The target was an SH3 domain-containing protein with the sequence: MNQYVVIKPHHSTYPDPITLKTGDKVIYGKEDTEYPNWIFCTSPSGKKGWVPKQILSQDKRPHFATVSEDYSAHELTVEAGETLTGLRQLNEWTFCRRDTGEEGWIPDSCIKKIT

The starting binder was a nanobody (VHH), numbered sequentially along its chain: QVQLVESGGALVQPGGSLRLSCAASGFTSSIFRMRWYRQAPGKEREWVAGIYLSSGSTSYEDSVEGRFTISRDDARNTVYLQMNSLKPEDTAVYYCAARTFPLFEPIKTYWGQGTQVTVSS

Backbone model:
Amino acid sequence: MNQYVVIKPHHSTYPDPITLKTGDKVIYGKEDTEYPNWIFCTSPSGKKGWVPKQILSQDKRPHFATVSEDYSAHELTVEAGETLTGLRQLNEWTFCRRDTGEEGWIPDSCIKKIT
Amino acid sequence: QVQLVESGGALVQPGGSLRLSCAASGFTSSIFRMRWYRQAPGKEREWVAGIYLSSGSTSYEDSVEGRFTISRDDARNTVYLQMNSLKPEDTAVYYCAARTFPLFEPIKTYWGQGTQVTVSS
Repeated sequence: MNQYVVIKPHHSTYPDPITLKTGDKVIYGKEDTEYPNWIFCTSPSGKKGWVPKQILSQDKRPHFATVSEDYSAHELTVEAGETLTGLRQLNEWTFCRRDTGEEGWIPDSCIKKIT
Repeated sequence: QVQLVESGGALVQPGGSLRLSCAASGFTSSIFRMRWYRQAPGKEREWVAGIYLSSGSTSYEDSVEGRFTISRDDARNTVYLQMNSLKPEDTAVYYCAARTFPLFEPIKTYWGQGTQVTVSS
């Protein structure tokens, strides 16, 4: 359990990000050459978004993967000076909880560890 | 409402210097990379310099390395291109580009309107 302070504001404008449950099958899309370990996936409902490579197990069929843990691409909207609890860091993003209980991703460039 | 606004383009003599600015506003997703491009009349747009905003890592096209420096001012949300030892072949419209990584959509590249740099005697 790590504490962070927001050093740069982050605003999310997308209200309905891709959300996945363990065992869901997704279309395994592209990985960006400049920002690795995120896979652009399509859910069964047709929602699209970046998914950490670490939670995807490629199926025997090409271009498909099975999701190994629950995931939401929800990003927190936060202001500088806000304190967050870090729950999990992946691929230059940290999944955080604010004091209201809302959870979501923040780019590591927007936060600094307090320790 | 997302905007990149370049400024600082001017007419300058060979050997002179200019500092270009690119001010970013209205971005809701964090910018992870900014680059400068240029386009001379009748030519394709070419990459000039880039900076990764998380690491601060910079890179340059060979013909400008040692003469141009890309930098940023986090307080002003602005990226700069310091151009020294300017040559007539540096004459072009200079464009700023920003790349964001929102988790819910494909990576997008945003472009500014450009600023004219003219190097002539």

All structures and binding outcomes described here were computed, and none was measured.

In round 1, the binder with S30R was predicted to underperform the starting design, which remained the template, the best variant so far. Binder S30, in CDR1, had hydrogen-bonded to target H10 and rested against target P107. The arginine variant could not be placed reliably, so poor accommodation of the longer side chain was only a possible cause.

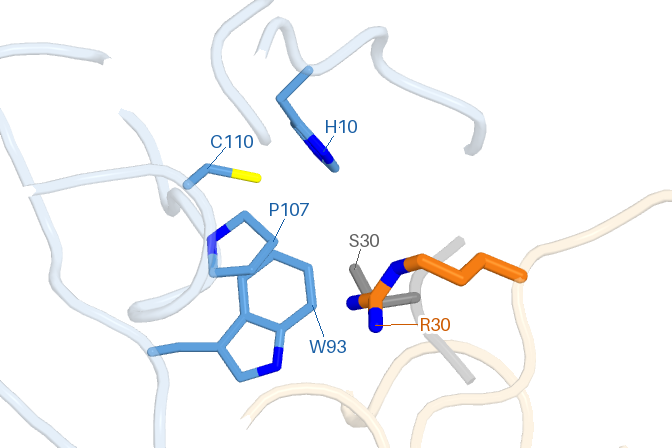
S30R near target H10, W93, P107 and C110, with the old side chain in gray, the new one in orange and target residues in blue. Dashes in these pictures mark polar contacts in a single prediction; a bond that most other predictions lack is treated as absent in the text.

Introducing L103I in CDR3 gave a decline in predicted binding, and the template was unchanged. Binder L103 had nestled among target W38, A73, E75, W93 and W105, while its backbone hydrogen-bonded to target W50 and E75. The variant's binding mode was uncertain. Isoleucine has the same size but branches closer to the backbone, suggesting that shape mattered here.

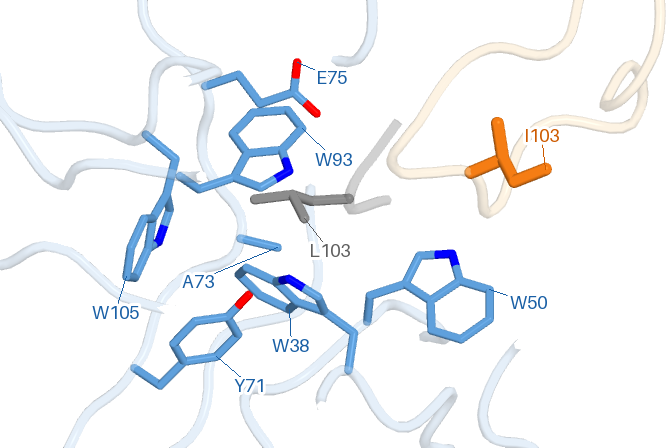
L103I overlaid on the earlier pose, with target W38, W50, A73, E75, W93 and W105.

What Y52F did to modelled binding in round 3 was strengthen it, and this variant became the template. Binder Y52, in CDR2, had both touched and hydrogen-bonded to target E34. Phenylalanine kept the ring contact without the bond. The hydroxyl thus appeared dispensable, although the contacts did not explain why removing it helped.

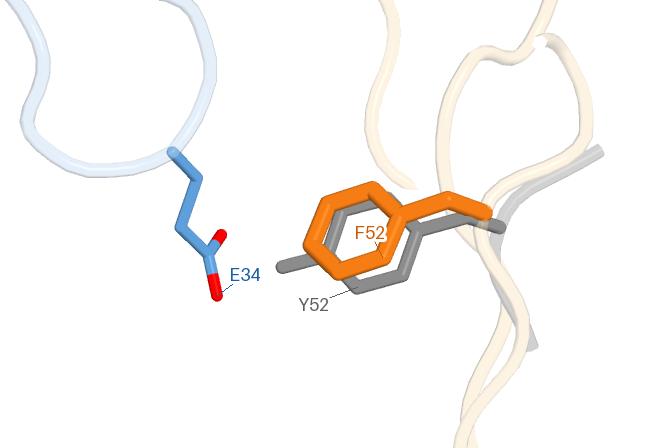
Y52F beside target E34.

Round 4 applied S30R to the template carrying F52. Predicted affinity worsened sharply, and the replacement was dropped. The binder's serine had again contacted target H10 and P107, whereas the arginine variant had no well-defined position on the target. Why the penalty exceeded that in round 1 was unclear.

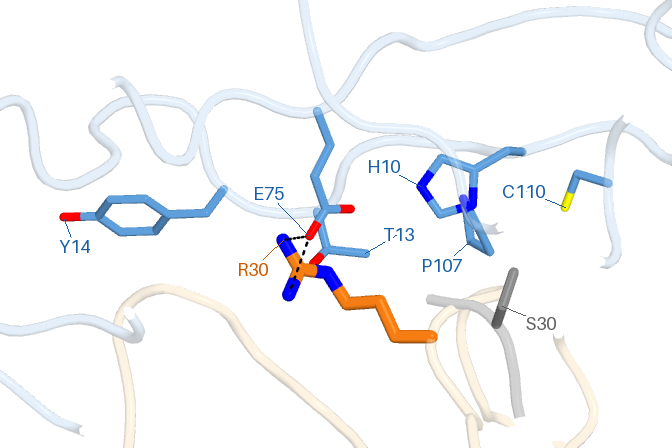
S30R with target H10, T13, Y14, E75, P107 and C110.

When the binder took on L103R, its expected engagement with the target was severely impaired, so leucine stayed. No dependable arrangement emerged to replace the leucine's contacts. Although target E75 offered a potential charge partner, the tryptophan-lined pocket probably could not offset the cost of burying a long, charged side chain.

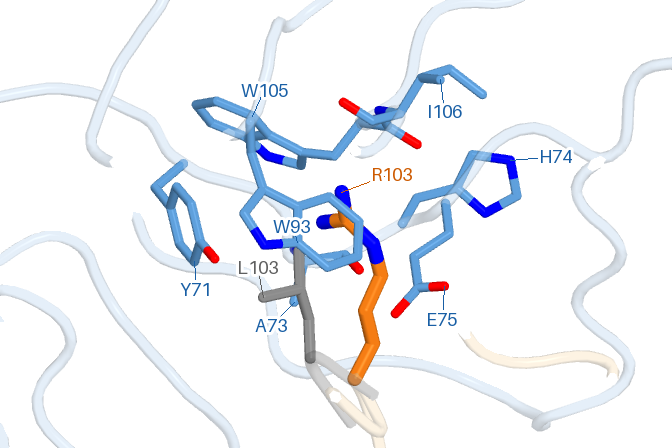
L103R overlaid on the earlier pose, with target Y71, A73, E75, W93 and W105.

Against the template, the L103V variant of round 6 lost heavily on predicted affinity and was set aside. Its contacts could not be assigned with confidence. Valine branches like isoleucine and is smaller, so it presumably filled less of the space among target W38, W93 and W105. Hydrophobic character alone seemed insufficient.

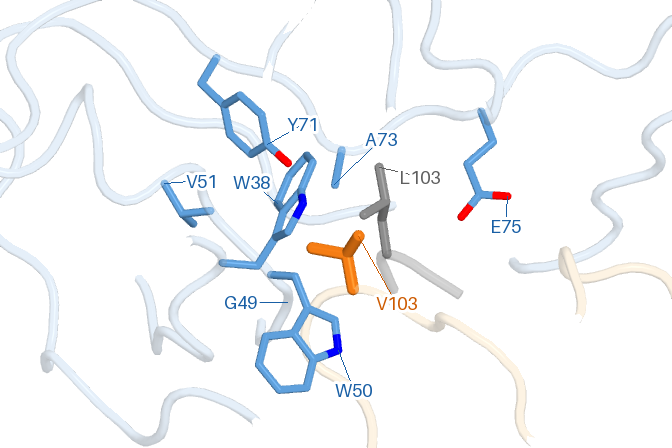
L103V overlaid on the earlier pose, with target W38, W50, Y71, A73 and E75.

The binder with E105I, in CDR3, fell short of the template in computed binding and was not kept. Binder E105 had formed a backbone hydrogen bond with target W50, and the variant's placement was unresolved. A branched, nonpolar side chain may have disfavored the loop conformation that presented this backbone.

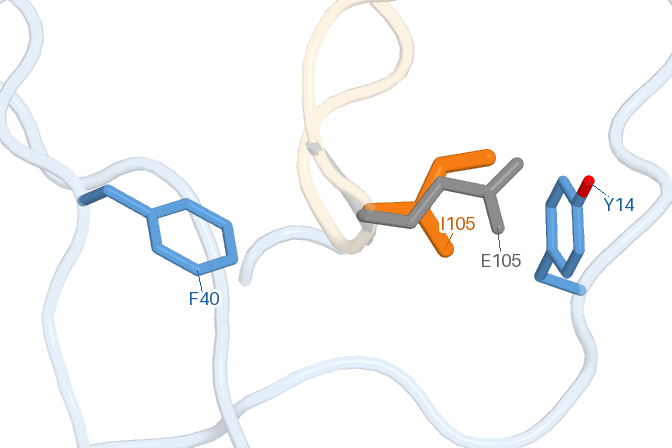
E105I near target Y14 and F40.

Introducing F104S in round 8 brought an improvement in predicted binding, and it was carried forward. Binder F104, in CDR3, had lain against target Y14 and P15, whereas serine touched only Y14. Losing a contact did not itself explain the gain, but a small polar residue may have let the loop settle more easily.

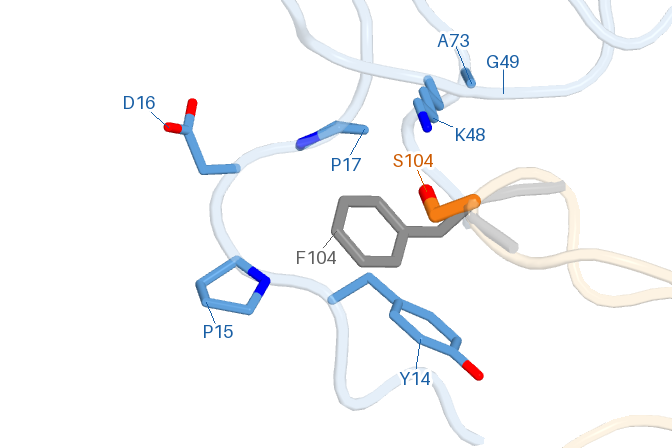
F104S with target Y14, P15, D16, P17, K48, G49 and A73.

What S30R did to modelled binding, with F52 and S104 now in the binder, was leave it essentially as it was. Arginine kept the contact with target P107 but lost the hydrogen bond to target H10. Its cost therefore seemed to depend on the rest of the binder. The template retained serine.

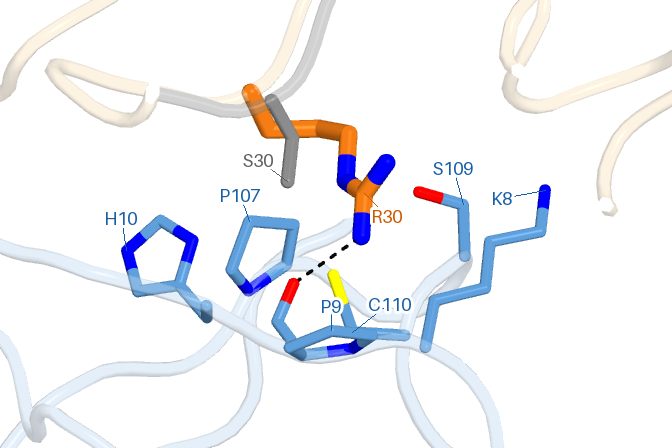
S30R with target K8, P9, H10, P107, S109 and C110.

Round 10 tested R33L in CDR1. Predicted affinity improved, and the variant became the template. Leucine gave up the arginine's salt bridge to target E34 but still lay against that residue, which binder F32 now also touched. Binder R35 and R99 had paired with target E34 from the outset, so another positive charge may have been redundant.

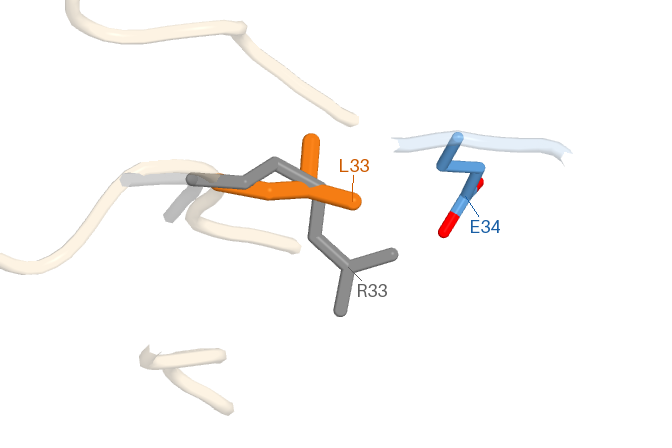
R33L beside target E34.

When the binder took on P106Y in CDR3, its expected engagement was impaired, and proline was retained. Both side chains contacted target F40, so the contacts offered no clear explanation. The larger ring may have been harder to accommodate against this aromatic surface.

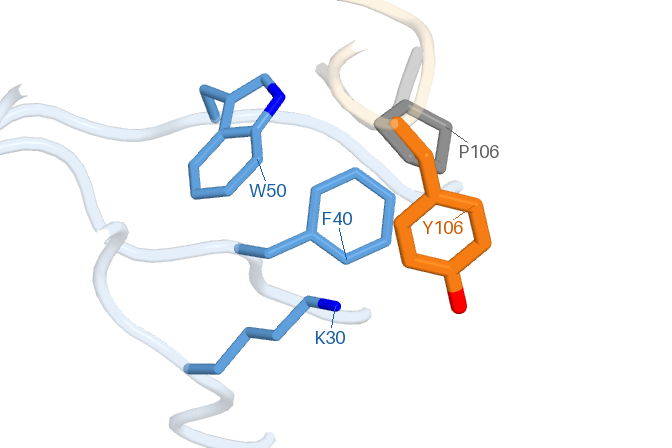
P106Y near target K30, F40 and W50.

Against the template, the T100V variant of round 12 tied on predicted affinity and was not adopted. Neither residue at this CDR3 position contacted the target consistently. The replacement exchanged a hydroxyl for a methyl group while preserving shape, plausibly a quiet change at such a site.

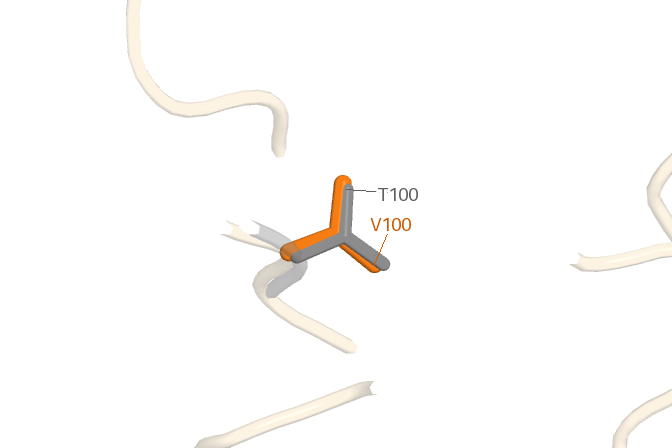
T100V, with no target residue close enough to be drawn.

The binder with T28I was predicted to outbind the template and replaced it. Binder T28, in CDR1, had leaned on target H11, whereas isoleucine had no lasting target contact. Instead, binder F27 now met target H11 and T13, and binder S29 hydrogen-bonded to target H10, while binder S30 lost its contact with target P107. The benefit probably arose indirectly, through a repositioning of CDR1.

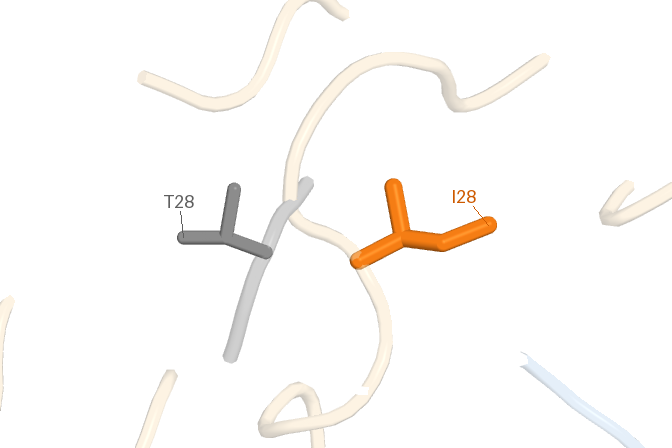
T28I, with the old binder overlaid on the new pose and no target residue close enough to be drawn.

Introducing F101D in round 14 produced a steep decline in computed binding, and the replacement was discarded. Binder F101, in CDR3, had sat within a cluster formed by target Y35, W38, W50 and W93. The variant yielded no trustworthy complex. Aspartate probably both removed the aromatic packing and placed a charge in largely nonpolar surroundings.

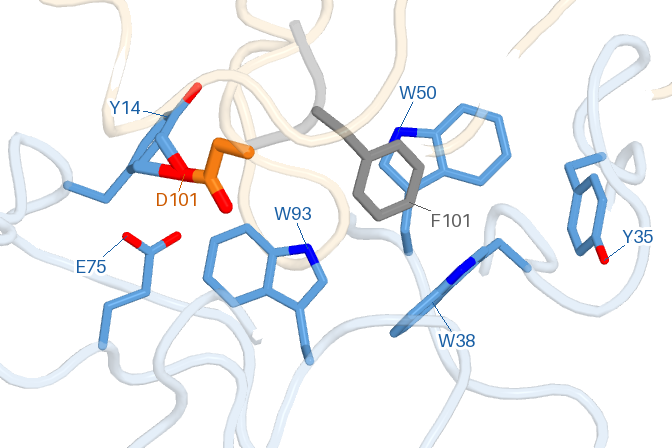
F101D with target Y14, Y35, W38, W50, E75 and W93.

What P106T did to predicted binding was leave it about level, and the template kept proline. Threonine preserved the contact with target F40, although binder L33 no longer touched target E34. Taken with P106Y, this suggested that compact size mattered more at this position than proline's rigid ring.

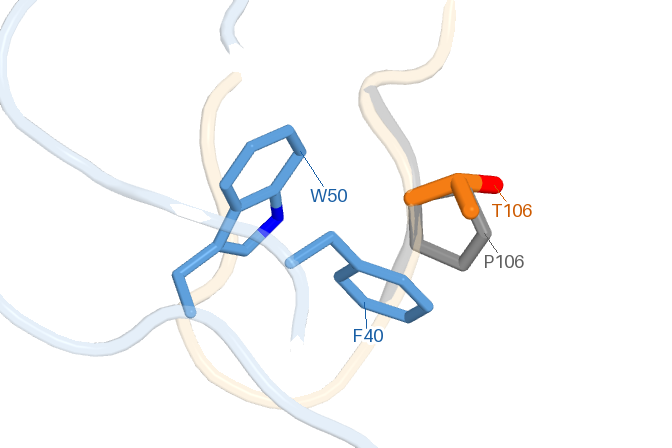
P106T near target F40 and W50.

Round 16 tested E105N. Predicted affinity was maintained, and the template stood. By this stage binder E105 also touched and hydrogen-bonded to target Y14. Asparagine lost that bond but kept the packing and the backbone bond to target W50. The charge thus seemed unnecessary, while the earlier isoleucine result hinted at a preference for polar residues without branching next to the backbone.

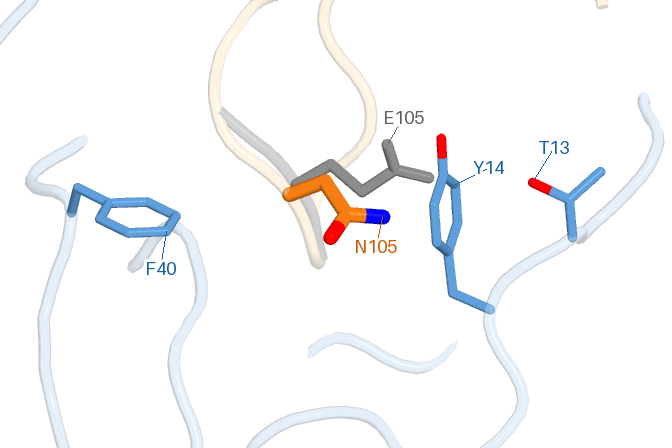
E105N near target T13, Y14 and F40.

When the binder took on P102R in CDR3, its expected engagement was enhanced, and the variant became the template. Proline had only grazed target W50 and E75, whereas arginine formed a hydrogen bond with target T13. Its reach probably supplied a useful polar contact, although freeing the backbone from proline's constraint may also have contributed.

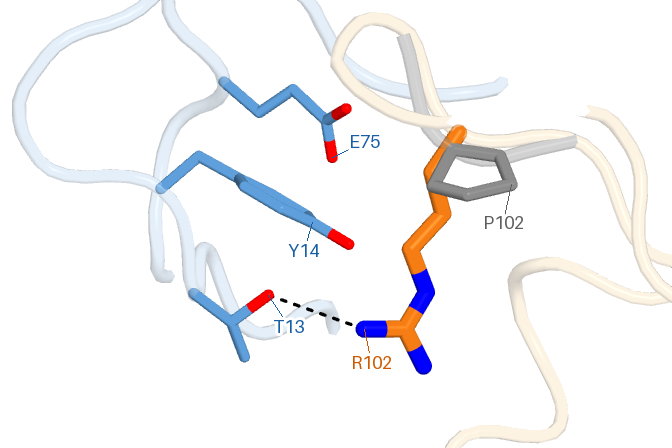
P102R near target T13, Y14 and E75.

The best variant overall carried T28I/R33L/Y52F/P102R/F104S. It was predicted to bind far better than the starting design, through a confidently modelled interface, and had the sequence: QVQLVESGGALVQPGGSLRLSCAASGFISSIFLMRWYRQAPGKEREWVAGIFLSSGSTSYEDSVEGRFTISRDDARNTVYLQMNSLKPEDTAVYYCAARTFRLSEPIKTYWGQGTQVTVSS

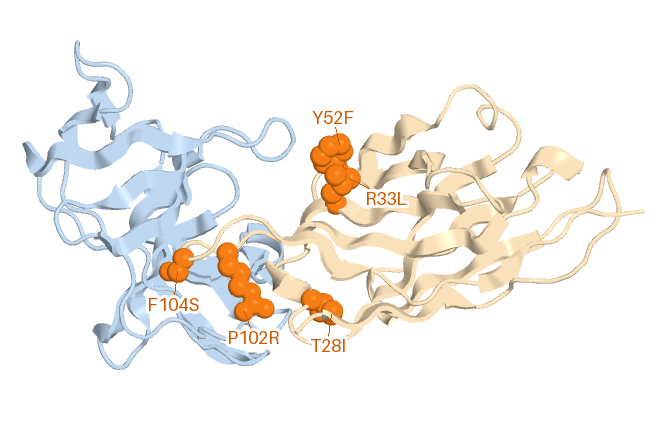
The whole final complex, with the target in pale blue, the binder in pale orange and side chains differing from the start as orange spheres.

The predictions favored a binder anchored by CDR3, with an aromatic ring at position 101 against target Y35, W38, W50 and W93, and leucine at 103 in the adjoining pocket. Backbone hydrogen bonds from binder 103 and 105 held the loop against target W50, which binder I107 also touched. Around these anchors, the preferred binder residues were arginine at 102, a small serine at 104, a polar residue at 105 and a compact one at 106.

At the target's acidic patch, binder R35 paired with E34 and binder R99 with both D32 and E34, while nonpolar side chains were favored at binder 33 and 52. With isoleucine at binder 28, its neighbors F27 and S29 engaged the stretch from target H10 to T13. The binder replacements most clearly disfavored were aspartate at 101 and charged or beta-branched residues at 103. Isoleucine at 105 and bulky tyrosine at 106 also lowered predicted binding, and arginine at 30 was at best neutral.